Design review of a helical minibinder against CheW

A phenylalanine in a proline-rich loop is the most distinctive residue of this site on CheW, the purine-binding chemotaxis protein from Myxococcaceae. Beside the loop lie strands bearing valine, methionine and leucine side chains, with charged residues at their edge. All structures and binding outcomes described here were predicted by computer, and none came from an assay.

Target sequence: MMNAGTQVRAEPYLHFVVGGEHYAAPSARVAEVVPEAHVEPVRDAPPHVRGVLVQEGHPVPVVDLSRLLGQALRTVKARPTVVVAQVQCCGEPLRLGLAVDGVGGPLELSSRDVVPAPSFGAAVPVDFLVGMGRHGEGLVLLMDVERVLSEPQLHTALKLVSGSGPSHRS

Starting binder sequence: SEKRLVIQILRYFIRQIARYGGSEEVREEIKEALRYIAEMLREAGLEDAADFAFEIIQADFEDIEEGLQELIREVEAQ

Backbone model:
């Protein structure tokens, strides 16, 4: 038994803002932050799928977090900031882009800084908010990026952006 | 401070009730979170506010939003 002690170490988070509310996700789940990203719309996408971001030849589906969070509809930016998260789908590592309004600095939280977040109804799928933490003098809501889309939703989004995404003209 | 964090959490709960409604399921989830908040208040020496949080947990408030607003006032008053 090499490591039997209680772990109280703070973990790093990426702080971001959507609709004036403050969120954070573990930095270990963030592959990249793309400011003013070029996101191409995809035909027949579900309302929460903003489009596709191509990163070094790899298509990444981008979702509109404000829609998934049930926020009021508002004008979306043509070139949003995109937080590229690493998620799993059927045991395979995948990337999912999260369109956000802005990204803050790093935030360190330990388990002592976090209160479990209540679920706010089965009819509204916001179960991906898993905690409430402190950032300075303010509240930050902790996001489990693995829960932002279900596995079927993620597979559908990948299929939309990979098989029929933008193509170069010859 | 703990006071400021607690007030922001309670305001977040009130905003979510306004958006999604205060169903029995939502009320029970909020009561579960209030157990953590009552401990935070007691550890911060805000005994009257902690007692009121516990009253909300045990009472069958039909309008839990009203209880949460009163708890904010208790925390503000010390």
């Amino acid at each position: 038994m090499m490591n039997a002690g209680t772990q109280v170490r703070a973990e790093p988070y990426l702080h971001f803002v959507v609709g004036g509310e403050h969120y954070a996700a573990p930095s270990a789940r963030v592959a990249e932050v793309v400011p003013e990203a070029h996101v191409e719309p995809v035909r027949d996408a579900p309302p929460h799928v903003r489009g596709v971001l191509v990163q070094e030849g790899h298509p990444v589906p981008v979702v509109d977090l404000s829609r998934l969070l049930g926020q009021a509809l508002r004008t979306v930016k043509a070139r949003p900031t995109v937080v590229v998260a690493q998620v799993q789908c059927c045991g395979e590592p995948l990337r999912l882009g999260l369109a956000v309004d802005g990204v803050g600095g790093p935030l360190e939280l330990s388990s002592r800084d976090v209160v479990p977040a209540p679920s706010f109804g089965a009819a509204v799928p916001v179960d991906f908010l898993v905690g409430m933490g402190r950032h300075g003098e303010g509240l930050v809501l902790l996001m489990d990026v693995e829960r932002v889309l279900s596995e079927p939703q993620l597979h559908t989004a990948l299929k939309l952006v990979s098989g029929s995404g933008p193509s170069h003209r010859s | 401070s703990e006071k400021r964090l607690v007030i922001q959490i309670l305001r977040y709960f009130i905003r979510q009730i306004a958006r999604y409604g205060g169903s029995e399921e939502v009320r029970e989830e909020i009561k579960e979170a209030l157990r953590y908040i009552a401990e935070m208040l007691r550890e911060a020496g805000l005994e009257d506010a902690a007692d009121f949080a516990f009253e909300i947990i045990q009472a069958d408030f039909e309008d839990i939003e009203e209880g949460l607003q009163e708890l904010i006032r208790e925390v503000e008053a010390q």

The 78-residue binder met CheW mainly through helix 1. Binder L5, I9, Y12 and F13 lay across the patch formed by target M132, L139 and L141, while binder Y12, Q16 and Y20 gathered around the loop phenylalanine, F120. From helix 2, V26, E29 and Y36 touched the target between V115 and F120. Each variant was made from the best design so far, the incumbent, and compared with it.

E2M, at the start of helix 1, left predicted affinity about the same. The glutamate had formed a salt bridge with target R134, which methionine only grazed, and binder S1 gained a backbone hydrogen bond to target E137. The bridge seemed dispensable or compensated, and the mutation was not kept.

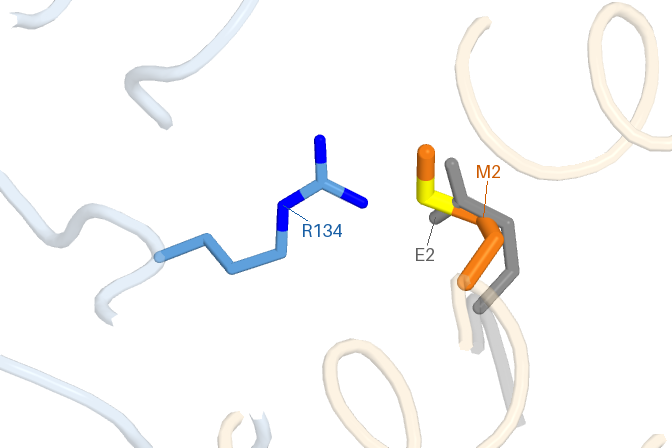
E2M beside target R134, with the old side chain in gray, the new one in orange and target residues in blue. In every panel, a dashed line is a polar contact in that particular model; the text counts only contacts that most of the models share.

R15Y, further along helix 1, was expected to reduce affinity. Arginine had paired with target E21, and with tyrosine the binder could not be placed reliably. Losing the charge or fitting a rigid ring there may have been the cost, and R15 stayed.

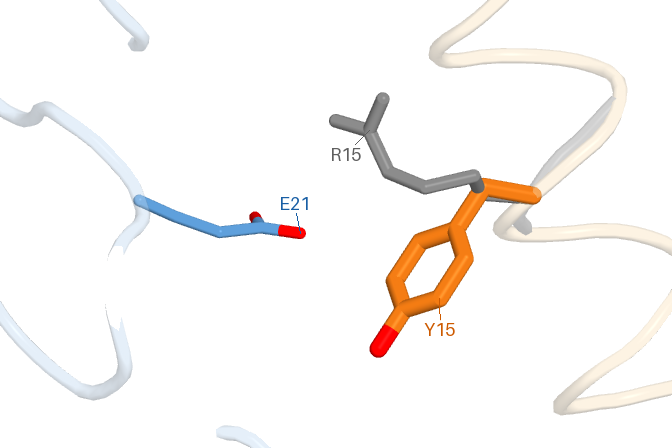
R15Y near target E21, with the variant laid onto the earlier design's pose.

L5Q, also in helix 1, brought a predicted loss. Leucine had rested against target R134 and L139, whereas the variant had no dependable binding geometry. A polar amide was probably a poor partner for L139 and the hydrocarbon stem of R134.

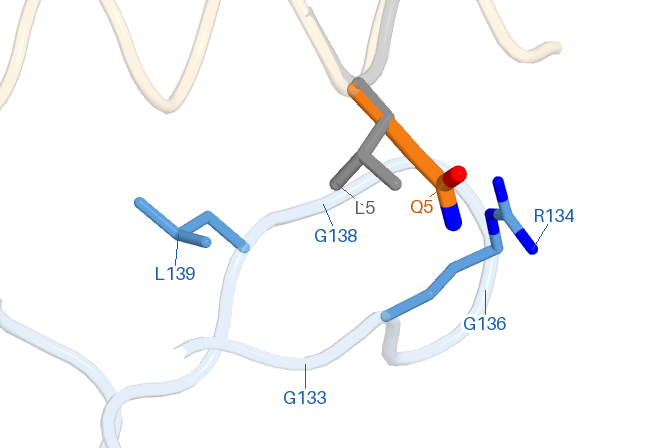
L5Q laid onto the earlier design's pose, among target G133, R134, G138 and L139.

Q8K and Y12W, made together in helix 1, gave a predicted gain and became part of the incumbent. Lysine kept the glutamine's packing against target G138 and L139 but gave up its hydrogen bonds to the backbone of E137 and L139. Tryptophan retained the tyrosine's contacts with target F120, M132 and L141 and added L139. Elsewhere, binder I9 reached target V115 and binder Y20 reached target P125, while the salt bridge from binder R15 disappeared. The broader ring plausibly covered the hydrophobic patch more fully, but neither mutation could be credited alone.

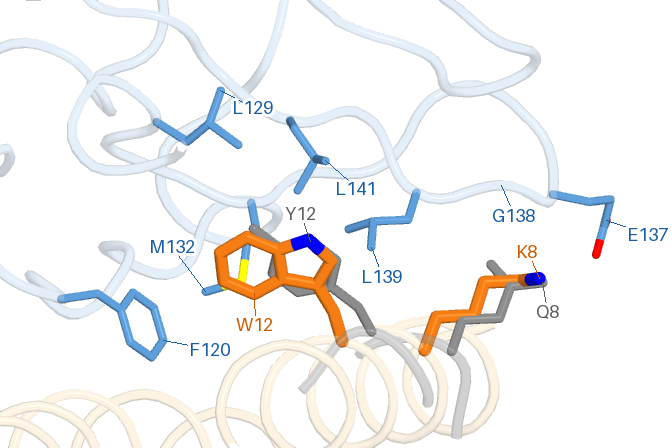
Y12W and Q8K with target F120, M132, E137, G138, L139 and L141.

A predicted loss followed M40I in helix 2. Methionine had lain against target V115, and the shorter, branched isoleucine scarcely reached it. Binder R4 also lost its salt bridge to target E137, although binder R15 regained its own to target E21. Reach appeared to matter here, and methionine was retained.

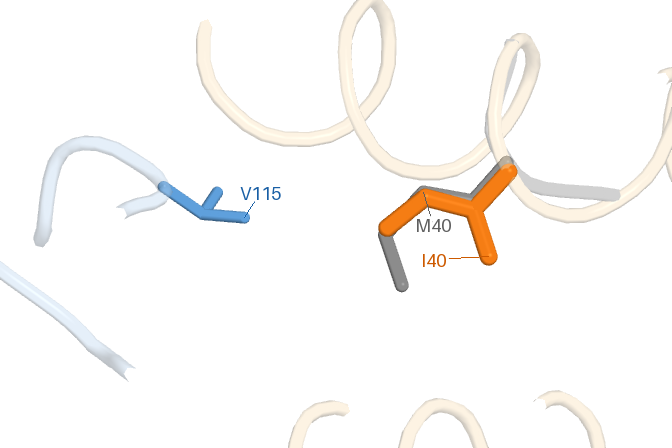
M40I beside target V115, with the old binder laid onto the new pose.

L5D was expected to reduce affinity sharply. The incumbent's leucine leaned on target R134, and aspartate left the complex without a trustworthy model. A nearby arginine might seem to invite an acid, but this result and L5Q together suggested that the position depended on nonpolar contact, where stripping water from a carboxylate would be especially costly.

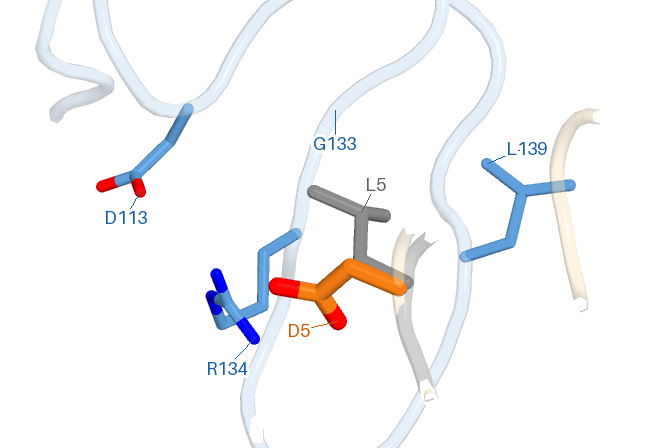
L5D laid onto the earlier design's pose, with target D113, G133, R134 and L139.

V26L in helix 2 came out as a predicted loss. Valine had touched target F120, while the placement of the leucine variant was uncertain. Both side chains are hydrophobic, so the longer one may have crowded the loop, though no contacts were available to confirm this.

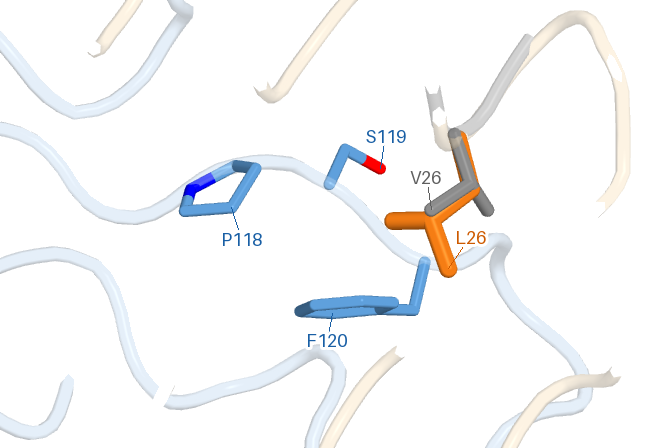
V26L laid onto the earlier design's pose, next to target P118, S119 and F120.

The helix 1 pair W12Y and Y20I was expected to reduce affinity and was set aside. Tyrosine at position 12 touched the same target residues as tryptophan: F120, M132, L139 and L141. At position 20, tyrosine had spanned target V124, P125 and V126, whereas isoleucine met only F120. Binder E29 gained a hydrogen bond to the backbone of target F120, but binder S1 and R19 lost theirs to target R134 and G70, respectively. Reduced coverage of the loop was a plausible cause, though the effects of the two mutations could not be separated.

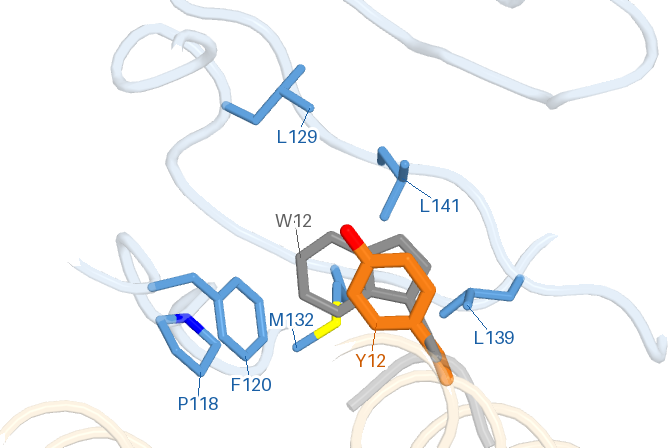
W12Y among target P118, F120, M132, L139 and L141.

W12V alone produced a large predicted loss. Tryptophan had linked target F120 in the loop with M132, L139 and L141 on the strands, and with valine no convincing bound arrangement emerged. A small branched side chain presumably could not fill the space that either aromatic ring had occupied.

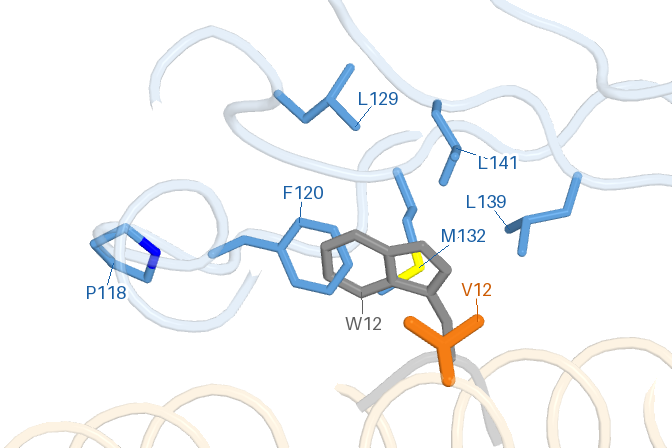
W12V with target P118, F120, M132, L139 and L141.

With Y20K, affinity was expected to fall. The ring had covered target V124, P125 and V126, and the lysine variant could not be positioned with any certainty. This nonpolar stretch probably suited a flat aromatic face better than a flexible, charged chain, and Y20 remained.

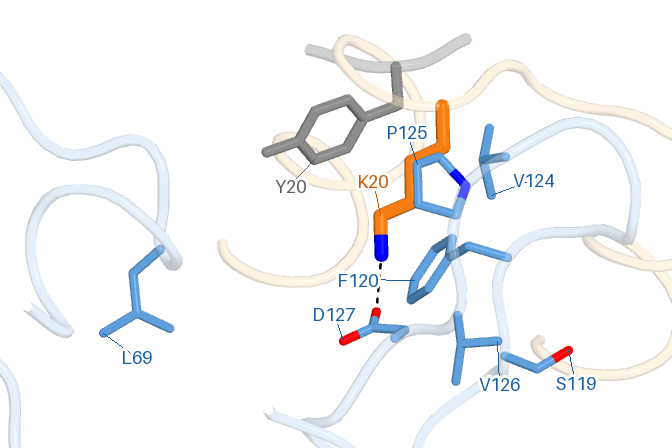
Y20K near target F120, V124, P125, V126 and D127.

L5F was expected to enhance affinity greatly, and the variant became the incumbent. Phenylalanine kept the leucine's contact with target R134 and extended to G133, while binder S1 lost its backbone hydrogen bond to target R134. Because glycine has no side chain, it leaves backbone against which a ring can settle. A larger nonpolar surface would account for this result and agree with the losses for glutamine and aspartate.

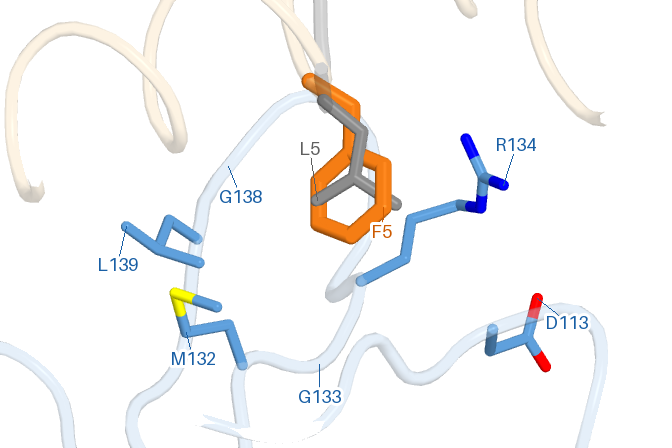
L5F among target M132, G133, R134, G138 and L139.

Y36R in helix 2 made no appreciable difference to predicted affinity. The tyrosine's packing against target V115 and P116 gave way to a hydrogen bond from arginine to the backbone of target R112. The exchange appeared roughly even, and the incumbent stood.

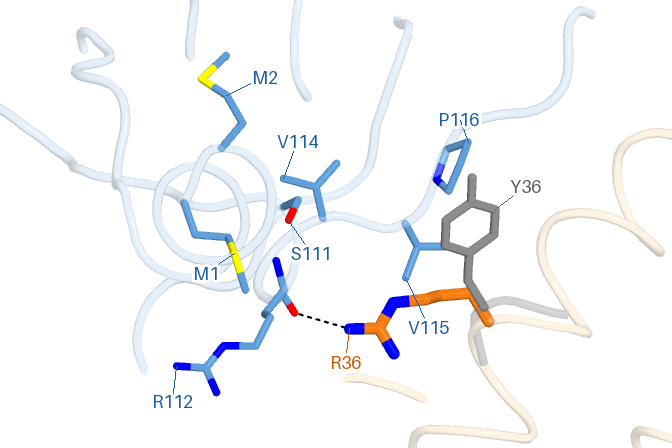
Y36R with target S111, R112, V114, V115 and P116.

I9A in helix 1 yielded a predicted gain and was carried forward. Isoleucine had touched target V115 and M132, and alanine kept only M132. However, binder F5, a helical turn away, now reached both V115 and M132, and binder E2 settled against target R134. Trimming position 9 seemed to make room for the neighboring ring, and alanine's preference for helices may also have helped.

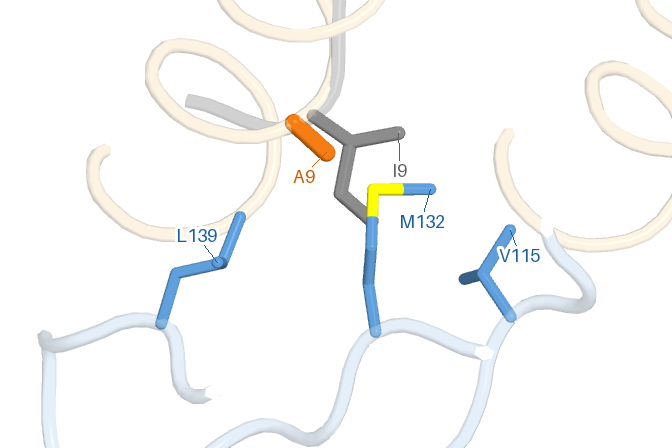
I9A beside target V115, M132 and L139.

Y36R, repeated on the incumbent that now carried A9, again left predicted affinity essentially unchanged. This time arginine held the tyrosine's contact with target V115 but not with P116, while binder F13 and V26 picked up target V115 and P118, respectively. The position apparently tolerated either side chain, and tyrosine was kept.

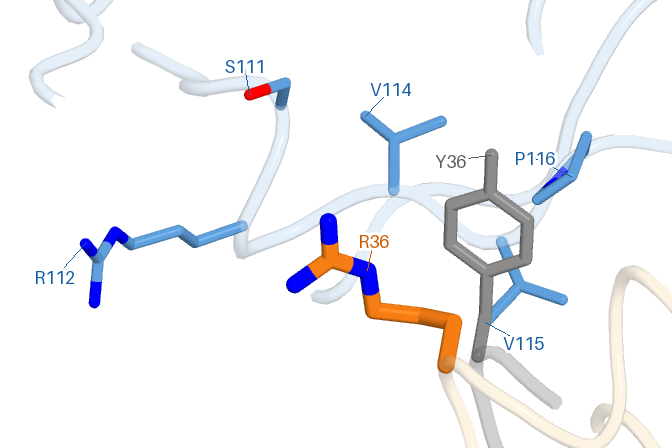
Y36R near target R112, V114, V115 and P116.

A33I in helix 2 was expected to reduce affinity. Alanine had only brushed target V115 and P116, whereas isoleucine pressed against P116, A117 and P118. Binder M40 meanwhile lost touch with target D113. The added local packing did not explain the result, although the bulk may have pushed the rest of the helix away. Alanine stayed.

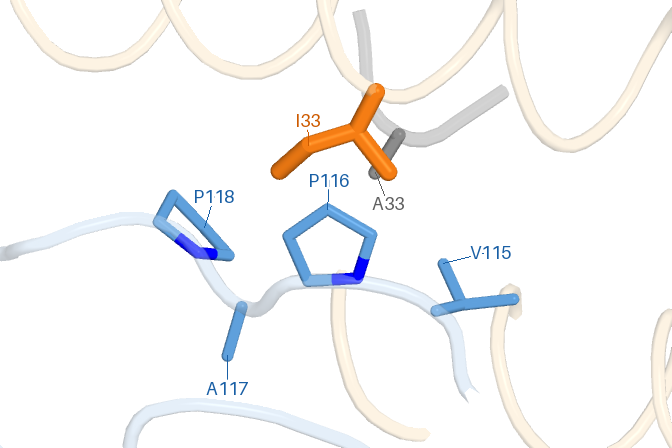
A33I alongside target V115, P116, A117 and P118.

F13I in helix 1 registered a predicted gain and was adopted. Isoleucine contacted target P118 and M132, just as phenylalanine had. The differences lay elsewhere, as binder W12, I17 and A33 gained contacts with target L139, F120 and P118, respectively. The smaller side chain may have let both helices sit closer to the target.

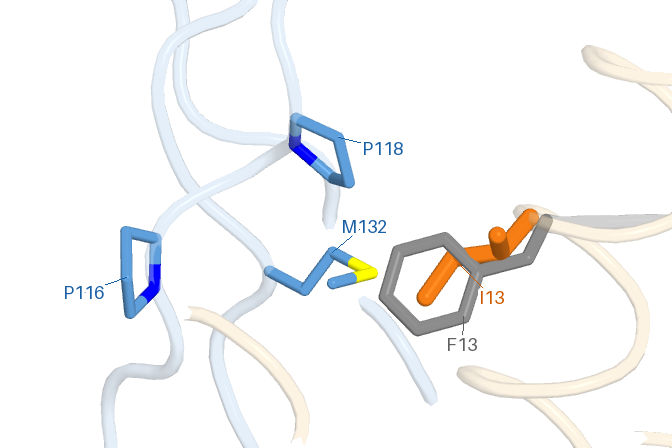
F13I with target P116, P118 and M132.

That variant was the best design overall. It carried L5F, Q8K, I9A, Y12W and F13I, all in helix 1, and represented a large predicted gain in affinity over the start, with a confidently modelled interface.

Final binder sequence: SEKRFVIKALRWIIRQIARYGGSEEVREEIKEALRYIAEMLREAGLEDAADFAFEIIQADFEDIEEGLQELIREVEAQ

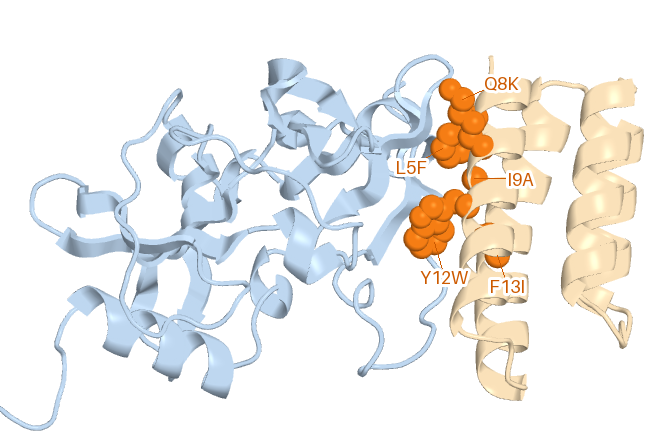
The whole final complex, with the target in pale blue, the binder in pale orange and the side chains that differ from the start as orange spheres.

Taken together, the predictions favored a helix presenting aromatic side chains at binder positions 5, 12 and 20. In the final model, F5 covered target V115, M132, G133, R134 and L139, W12 lay on target A117, M132, L139 and L141, and Y20 met target F120, V124 and P125. Between these anchors, smaller nonpolar residues were preferred, with alanine at 9 and isoleucine at 13, at least once F5 and W12 were present. Binder Q16, I17 and V26 completed the surroundings of target F120, and binder R4 paired with target E137. Lysine at binder position 8 was never assessed alone.

On helix 2, the predictions favored keeping valine at 26 and alanine at 33 against the target loop, with methionine at 40 to reach target D113 and V115. Binder positions 2 and 36 tolerated the replacements tried, while arginine fared better than tyrosine at 15. The changes to avoid, as computed, were polar or acidic residues at 5, a small side chain at 12, lysine at 20, isoleucine at 40 and added bulk at 26 or 33.